# Reading mutations in a thioredoxin minibinder

Thioredoxin is a small redox protein built from a central β-sheet flanked by helices. The site considered here combines a largely hydrophobic strand edge with the neighboring helices and loops, which carry several acidic side chains.

Target sequence: MSTHEITLENFGATVEQDGIVLLDFWAGWCGPCRQFAPVFDKAAQAHPDITFGKIDTEAQQQLAGSLGIRSIPTLMAFRDGVLVFNQPGALPAAQFEQLIDAVEGLDMDEVRAEIAKSESDQASS

Starting binder, a helical design of 74 residues: DLFREFFRAFSREEFRRVAFEGREMLRRFRERGDQEQILLLIRYMSRFFEMLRNGASDEELRRYADAMRRRFAQ

The predicted pose of the binder on its target:
Amino acid sequence: MSTHEITLENFGATVEQDGIVLLDFWAGWCGPCRQFAPVFDKAAQAHPDITFGKIDTEAQQQLAGSLGIRSIPTLMAFRDGVLVFNQPGALPAAQFEQLIDAVEGLDMDEVRAEIAKSESDQASS
Amino acid sequence: DLFREFFRAFSREEFRRVAFEGREMLRRFRERGDQEQILLLIRYMSRFFEMLRNGASDEELRRYADAMRRRFAQ
């Protein structure tokens, strides 16, 4: 199975890792969650370099509660340990692939360099 | 730009500072095994993202970032 079960115990290690982590907060009673699951699973097969994690909010009530999850499905995306996307709701397959492409396209080194340049420019003026 | 709305957060200087500071805090708490601080930190970061998405001013973001830094200073 190309998706990972995320628990209270492994959440921290999962989101800290380098690369991209996508999280799907779901529950079995949630119709839209069940409709999104095949979209998430198919993307996991197409993107083996990305970590796809599922959080069953019924099994992980303490984790979901501690994170303040108030509606499902909810998607989170991390890039190199940085939270870059957090939004309630499922996405159609085409939009989910667009999200993945956008997260892959972030230049984290360029963002860091731009911050350093901005600080230098302010100091000079 | 034509990047998606969620990447607008990276156009805000204060968000970028907080995001990379948050990554460093996350690493430290992970090394300590401090699970409660990890979860609380991610919850604070999620709130910061929500404030950006909802158009919070630079001053509001700076105040929140300062409070976050004090909360997680250890």

All structures and outcomes here come from computed predictions, not from measurements of affinity. Every mutation is in the binder, and each mutant is compared with the reference, the best design up to that point.

## S46M

Predicted binding is stronger with S46M. Serine in the binder's third helix hydrogen-bonds to target N86. Methionine gives up that bond but reaches target L67, M76 and L83 while still touching N86. A long, flexible side chain probably fills this hydrophobic patch better. The mutant becomes the reference.

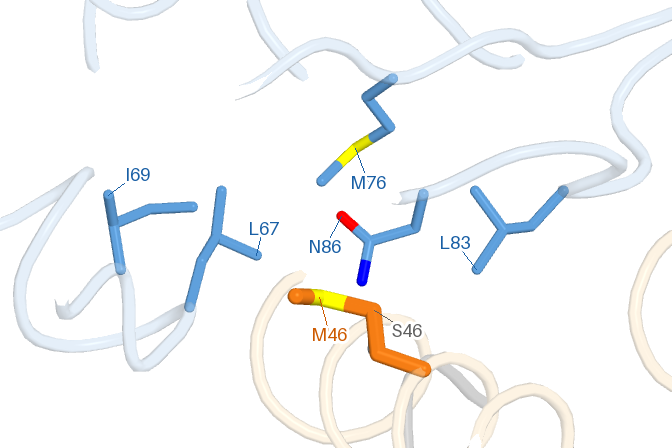
S46M, with the old side chain in gray, the new one in orange and target residues including L67, M76, L83 and N86 in blue. Each close-up shows one of several predicted models, with close polar atoms joined by dashes; the text goes by what most predictions agree on, which may be fewer bonds.

## L26G

L26G ranks far lower. Leucine in the second helix rests against target E16, whereas the glycine mutant cannot be placed reliably on the target. Losing leucine's fit may matter, as may glycine's tendency to loosen helices. L26 stays.

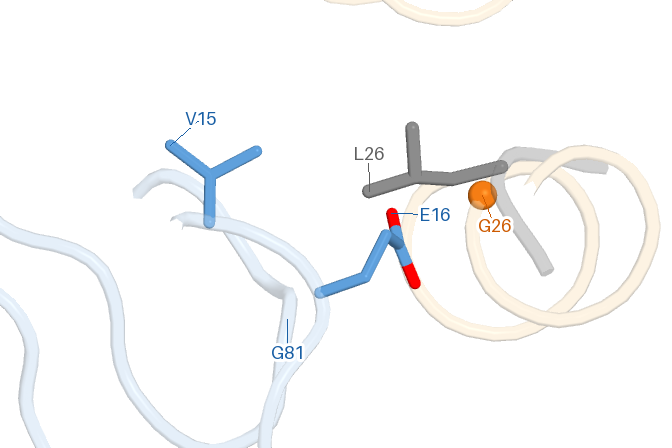
L26G beside target V15, E16 and G81.

## F10Y

Computed binding goes down with F10Y, which is set aside. Both rings touch target V84 and L106 from the binder's loop, so the contacts do not explain the result. The added hydroxyl may be awkward in nonpolar surroundings.

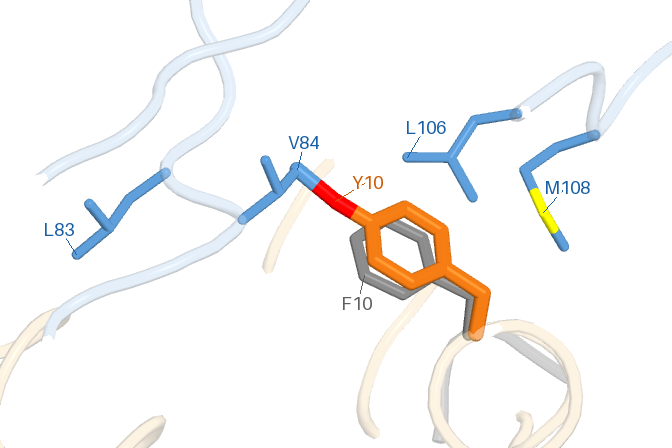
F10Y near target V84, L106 and M108.

## L26M and R30E

This pair is computed to be strongly unfavorable and is dropped. In the reference, binder L26 touches target E16, and binder R30 forms a salt bridge with it while lying against target G12 and A13. The mutant has no dependable placement. Glutamate could repel E16, but its effect cannot be separated from the methionine's.

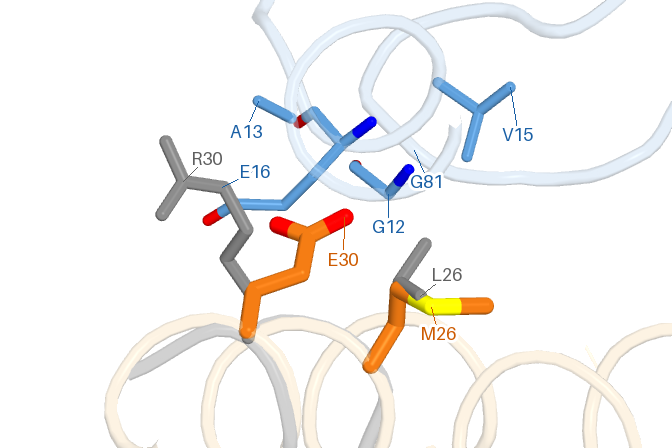
L26M and R30E laid onto the earlier pose, near target G12, A13 and E16.

## D1N and F49M

Together, D1N and F49M rank higher and enter the reference. At the binder's N-terminus, aspartate has no lasting contact, but asparagine hydrogen-bonds to the backbone of target Q98. In the third helix, methionine keeps phenylalanine's contacts with target V84 and F85 and adds L83. Either the new bond or the more adaptable side chain could be responsible.

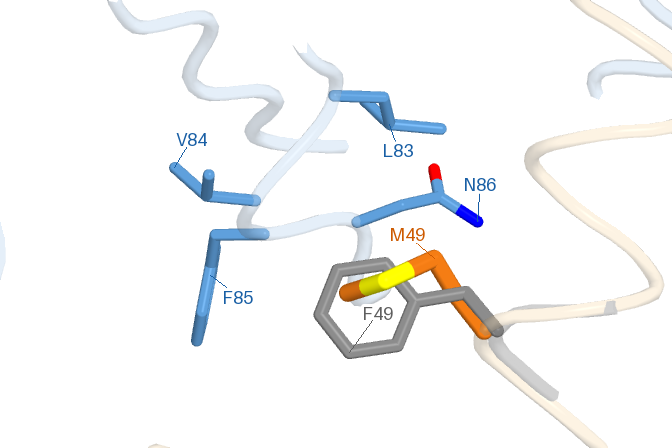
F49M beside target L83, V84 and F85.

## R17E and M45Q

Predicted binding is weaker with R17E and M45Q, so neither is adopted here. Binder position 17 loses its contact with target I115, and glutamine only grazes target L83, where methionine sat closely. Binder R16 also loses its salt bridge to target E114. An extra negative charge may suit this acidic region poorly.

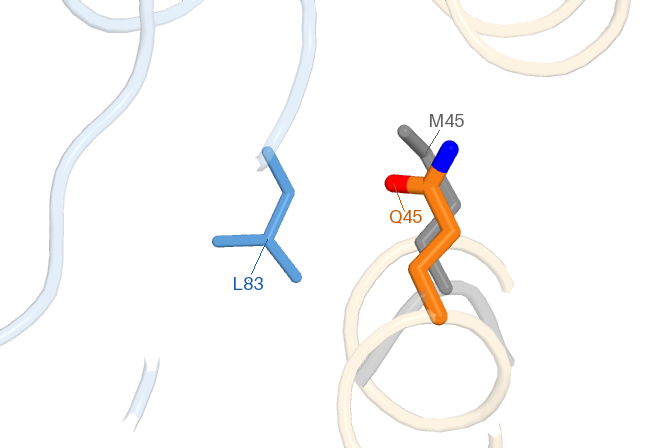
M45Q beside target L83.

## L2P, V18Y, F20Y and M45Q

This combination is computed to be favorable and becomes the reference. Binder V18 had no persistent contact, but tyrosine lies against target V82 and hydrogen-bonds to the backbone of L83. Binder Y20 exchanges contact with target I115 for E114 and a hydrogen bond to S118. Proline largely gives up leucine's contacts with target Q95 and Q98, while glutamine keeps the contact with L83. The tyrosines are plausible contributors, though no mutation is isolated.

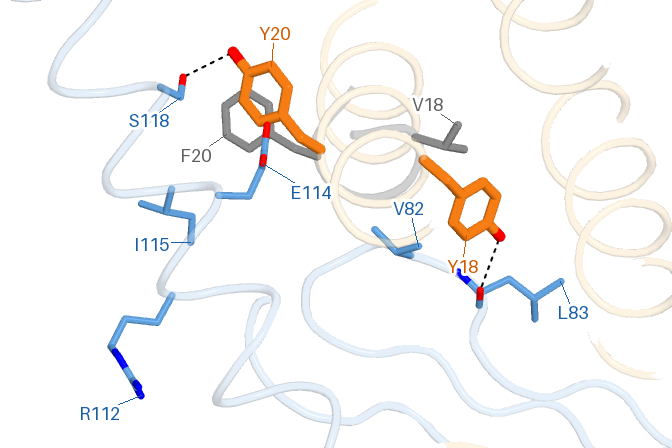
V18Y and F20Y with target V82, L83, E114 and S118.

## F7Y and R16L

F7Y with R16L ranks about level, leaving the reference unchanged. In the first helix, tyrosine gains a hydrogen bond to the backbone of target V84 but loses phenylalanine's contacts with target F85, L99 and V103. Leucine, like arginine, touches target E110, and adds V111. Gains and losses may cancel.

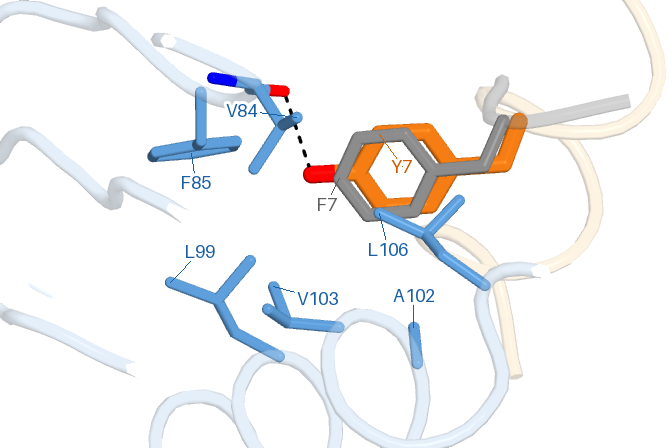
F7Y among target V84, F85, L99, A102, V103 and L106.

## R30E, I38T, Q45N and M46L

Computed binding goes down sharply for this set, which is discarded. No reliable complex emerges. The mutations remove binder R30's salt bridge to target E16, shorten the side chains facing target L83 at positions 45 and 46, and make position 38, near target G12, more polar. The individual costs are unknown.

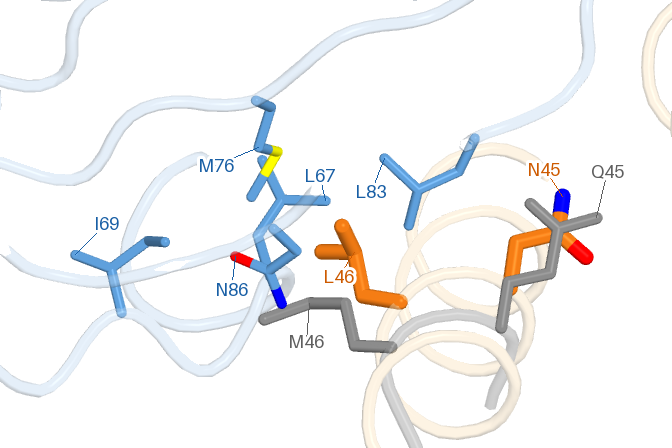
Q45N and M46L near target L67, M76, L83 and N86.

## F7Y and E14V

With F7Y and E14V, predicted binding is stronger, and both are carried forward. Tyrosine again trades some hydrophobic contact for the bond to target V84's backbone. Binder position 14 has no lasting target contact as either residue. Removing a negative charge near an acidic target might help, but the contacts do not show why this pairing fares differently from the previous F7Y mutant.

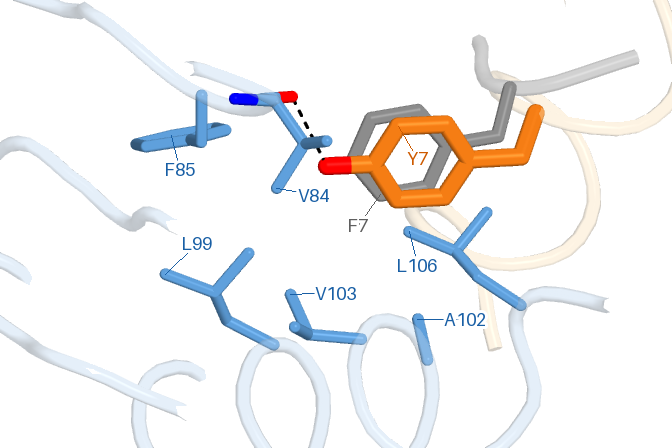
F7Y near target V84, A102 and L106.

## Y20L and L26E

The Y20L and L26E mutant ranks much lower and has no trustworthy docked position, so the reference stands. Binder Y20 here touches target I115, while binder L26 nestles among target V15, E16 and G81. Glutamate would put like charges together at E16, although losing the tyrosine may also contribute.

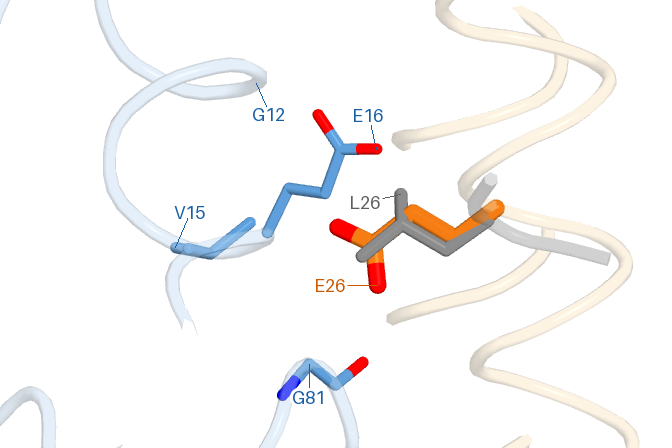
L26E laid onto the earlier pose, near target V15, E16 and G81.

## R17Y and I38L

R17Y with I38L is computed to be unfavorable and is not kept. Position 17 only brushes target I115 either way. Leucine meets target F11 and G12, where isoleucine merely skimmed G12. However, binder N1 loses a hydrogen bond to target D101, and binder R4 leaves target A102. These distant losses may outweigh the local gain.

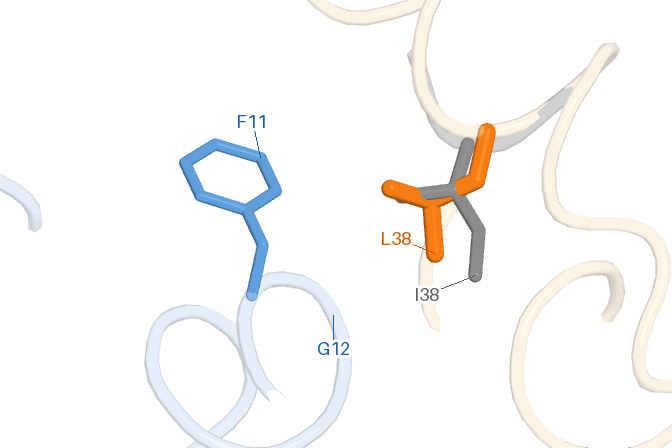
I38L beside target F11 and G12.

## Y7T and R53N

Predicted binding weakens with Y7T and R53N, and the reference is retained. Threonine gives up tyrosine's contacts with target V84 and L106 and scarcely reaches A102. Asparagine loses the third-helix arginine's hydrogen bond to the backbone of target N86. Both replacements appear too short to reach the strand edge, and the binder's N-terminal bonds to target D101 also disappear.

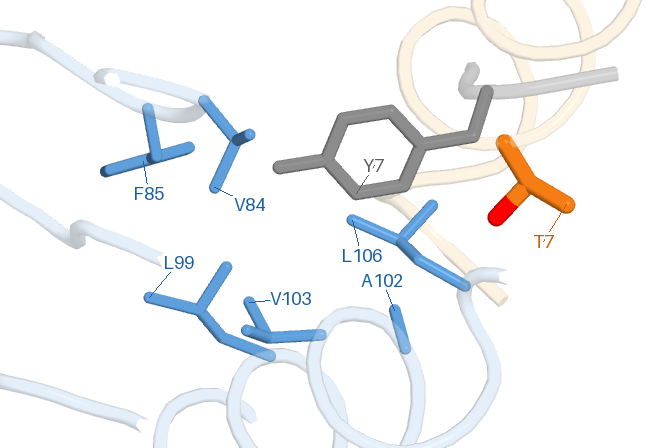
Y7T near target V84, A102 and L106.

## R16L

Alone, R16L leaves computed binding essentially unchanged and is not adopted. Leucine loses the salt bridge to target E110 but still touches E110 and V111, and adds E114. The salt bridge therefore seems dispensable, perhaps because nonpolar contact compensates.

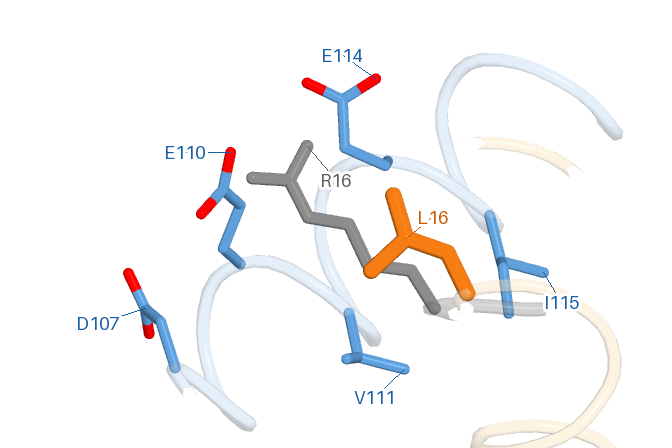
R16L beside target E110, V111 and E114.

## R4E and L39N

R4E with L39N is computed to be highly unfavorable, so both original residues remain. Binder position 4 loses its salt bridge to target D101 and its contact with A102. Position 39, in the third helix, leaves target F11, S66 and L67. The binder shifts on the target, plausibly because two distant supports are removed at once.

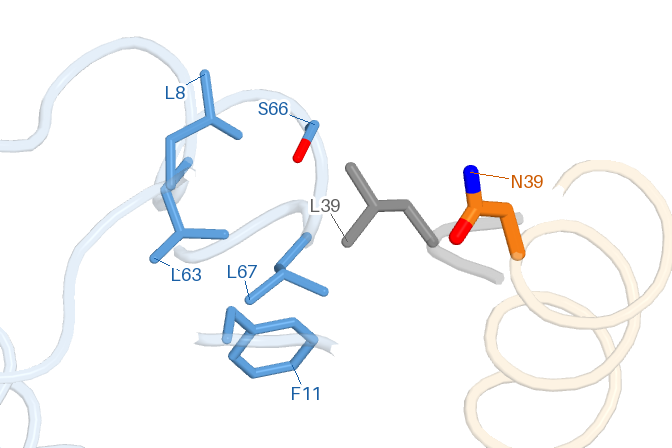
L39N near target F11, S66 and L67.

## F15L and R43Y

This pair ranks lower and is set aside. Leucine does not maintain phenylalanine's contacts with target V84 and L106. Tyrosine touches target L67 and G68 but loses arginine's hydrogen bond to the backbone of target S66. Either loss could explain the outcome.

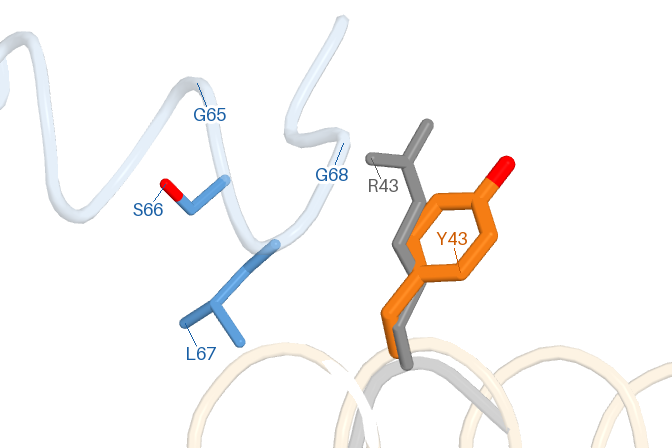
R43Y beside target S66, L67 and G68.

## R16L and M49I

Predicted binding holds roughly steady with R16L and M49I, and the reference stays. Leucine behaves as it did alone. Isoleucine keeps methionine's contacts with target L83 and V84 and adds F85, suggesting that position 49 accepts more than one aliphatic shape.

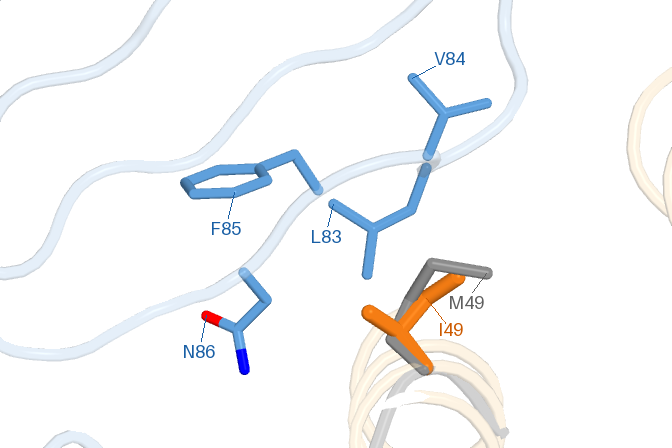
M49I beside target L83, V84 and F85.

## R4N and G22W

Computed binding goes down with R4N and G22W, and neither is kept. Asparagine loses arginine's contacts with target D101 and A102, and binder N1 loses its hold on target Q98 and D101. Position 22 has no sustained target contact as glycine or tryptophan. A loosened N-terminus is one likely cause, though tryptophan could disturb the binder's own fold.

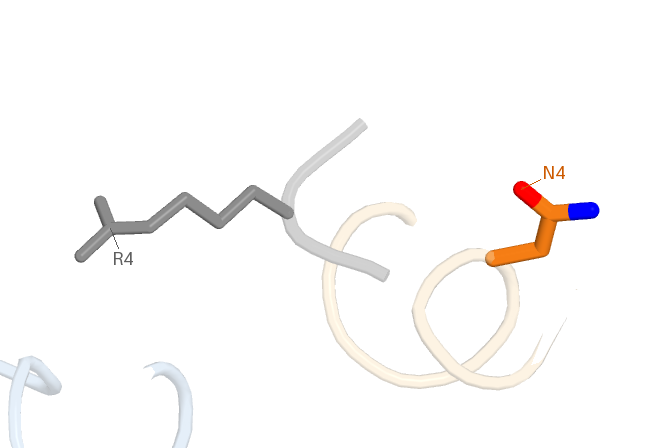
R4N, with the old binder laid onto the new pose and no target residue close enough to draw.

## Y7A, R27Y, M46Y and R53K

This mutant ranks far lower, cannot be positioned with confidence and is discarded. It replaces binder Y7 and R53, which bond to the backbone of target V84 and N86, and binder R27, which only grazes target E16. It also puts a rigid ring where binder M46 fits among target L67, M76 and L83. Lost bonds and crowding are both possible causes.

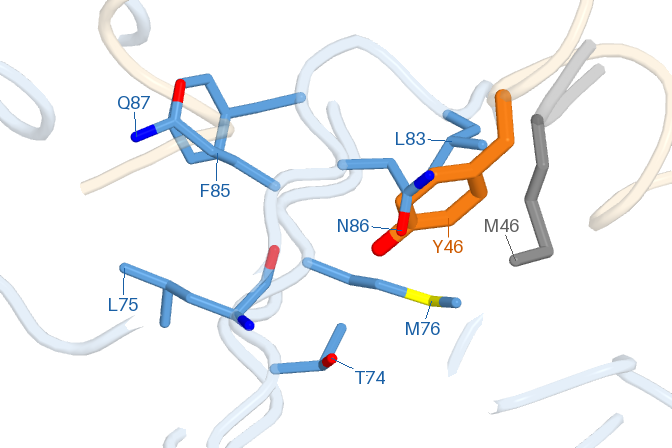
M46Y laid onto the earlier pose, near target M76, L83 and N86.

## What the predictions favor

The best design carries D1N, L2P, F7Y, E14V, V18Y, F20Y, M45Q, S46M and F49M. Its predicted binding is far stronger than the starting binder's, and its interface is modelled with confidence.

Final binder: NPFREFYRAFSREVFRRYAYEGREMLRRFRERGDQEQILLLIRYQMRFMEMLRNGASDEELRRYADAMRRRFAQ

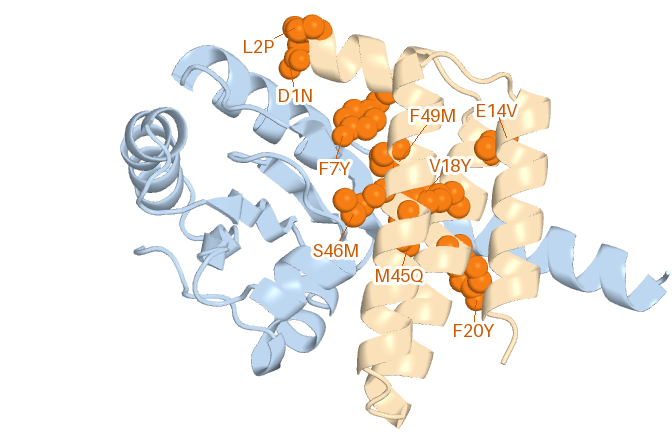
The final complex, with the target pale blue, the binder pale orange and side chains that differ from the start as orange spheres.

At the center, the predictions favor nonpolar side chains that follow the target's surface. Methionine at binder position 46, facing target L67, M76 and L83, is the clearest single gain. Binder L39 and I42 cover target F11 and L67, while position 49 accepts methionine or isoleucine. Aromatic residues at binder positions 3, 7 and 15 cover the patch around target V84, F85 and L106, and position 10 prefers phenylalanine to tyrosine.

Along the target's strand edge, the favored design uses long hydrogen-bond donors: binder Y7, Y18 and R53 reach the backbone of target V84, L83 and N86. At the rim, it keeps binder L26 against target V15 and E16, and pairs binder R4, R23 and R30 with target D101, D18 and E16. Binder R16 appears replaceable.

The predictions argue against glycine at binder position 26, glutamates facing the target's acidic residues, and shortening side chains that reach the hydrophobic patches or strand edge. Apart from the glycine, these cautions come from combined mutations, so each individual penalty remains uncertain.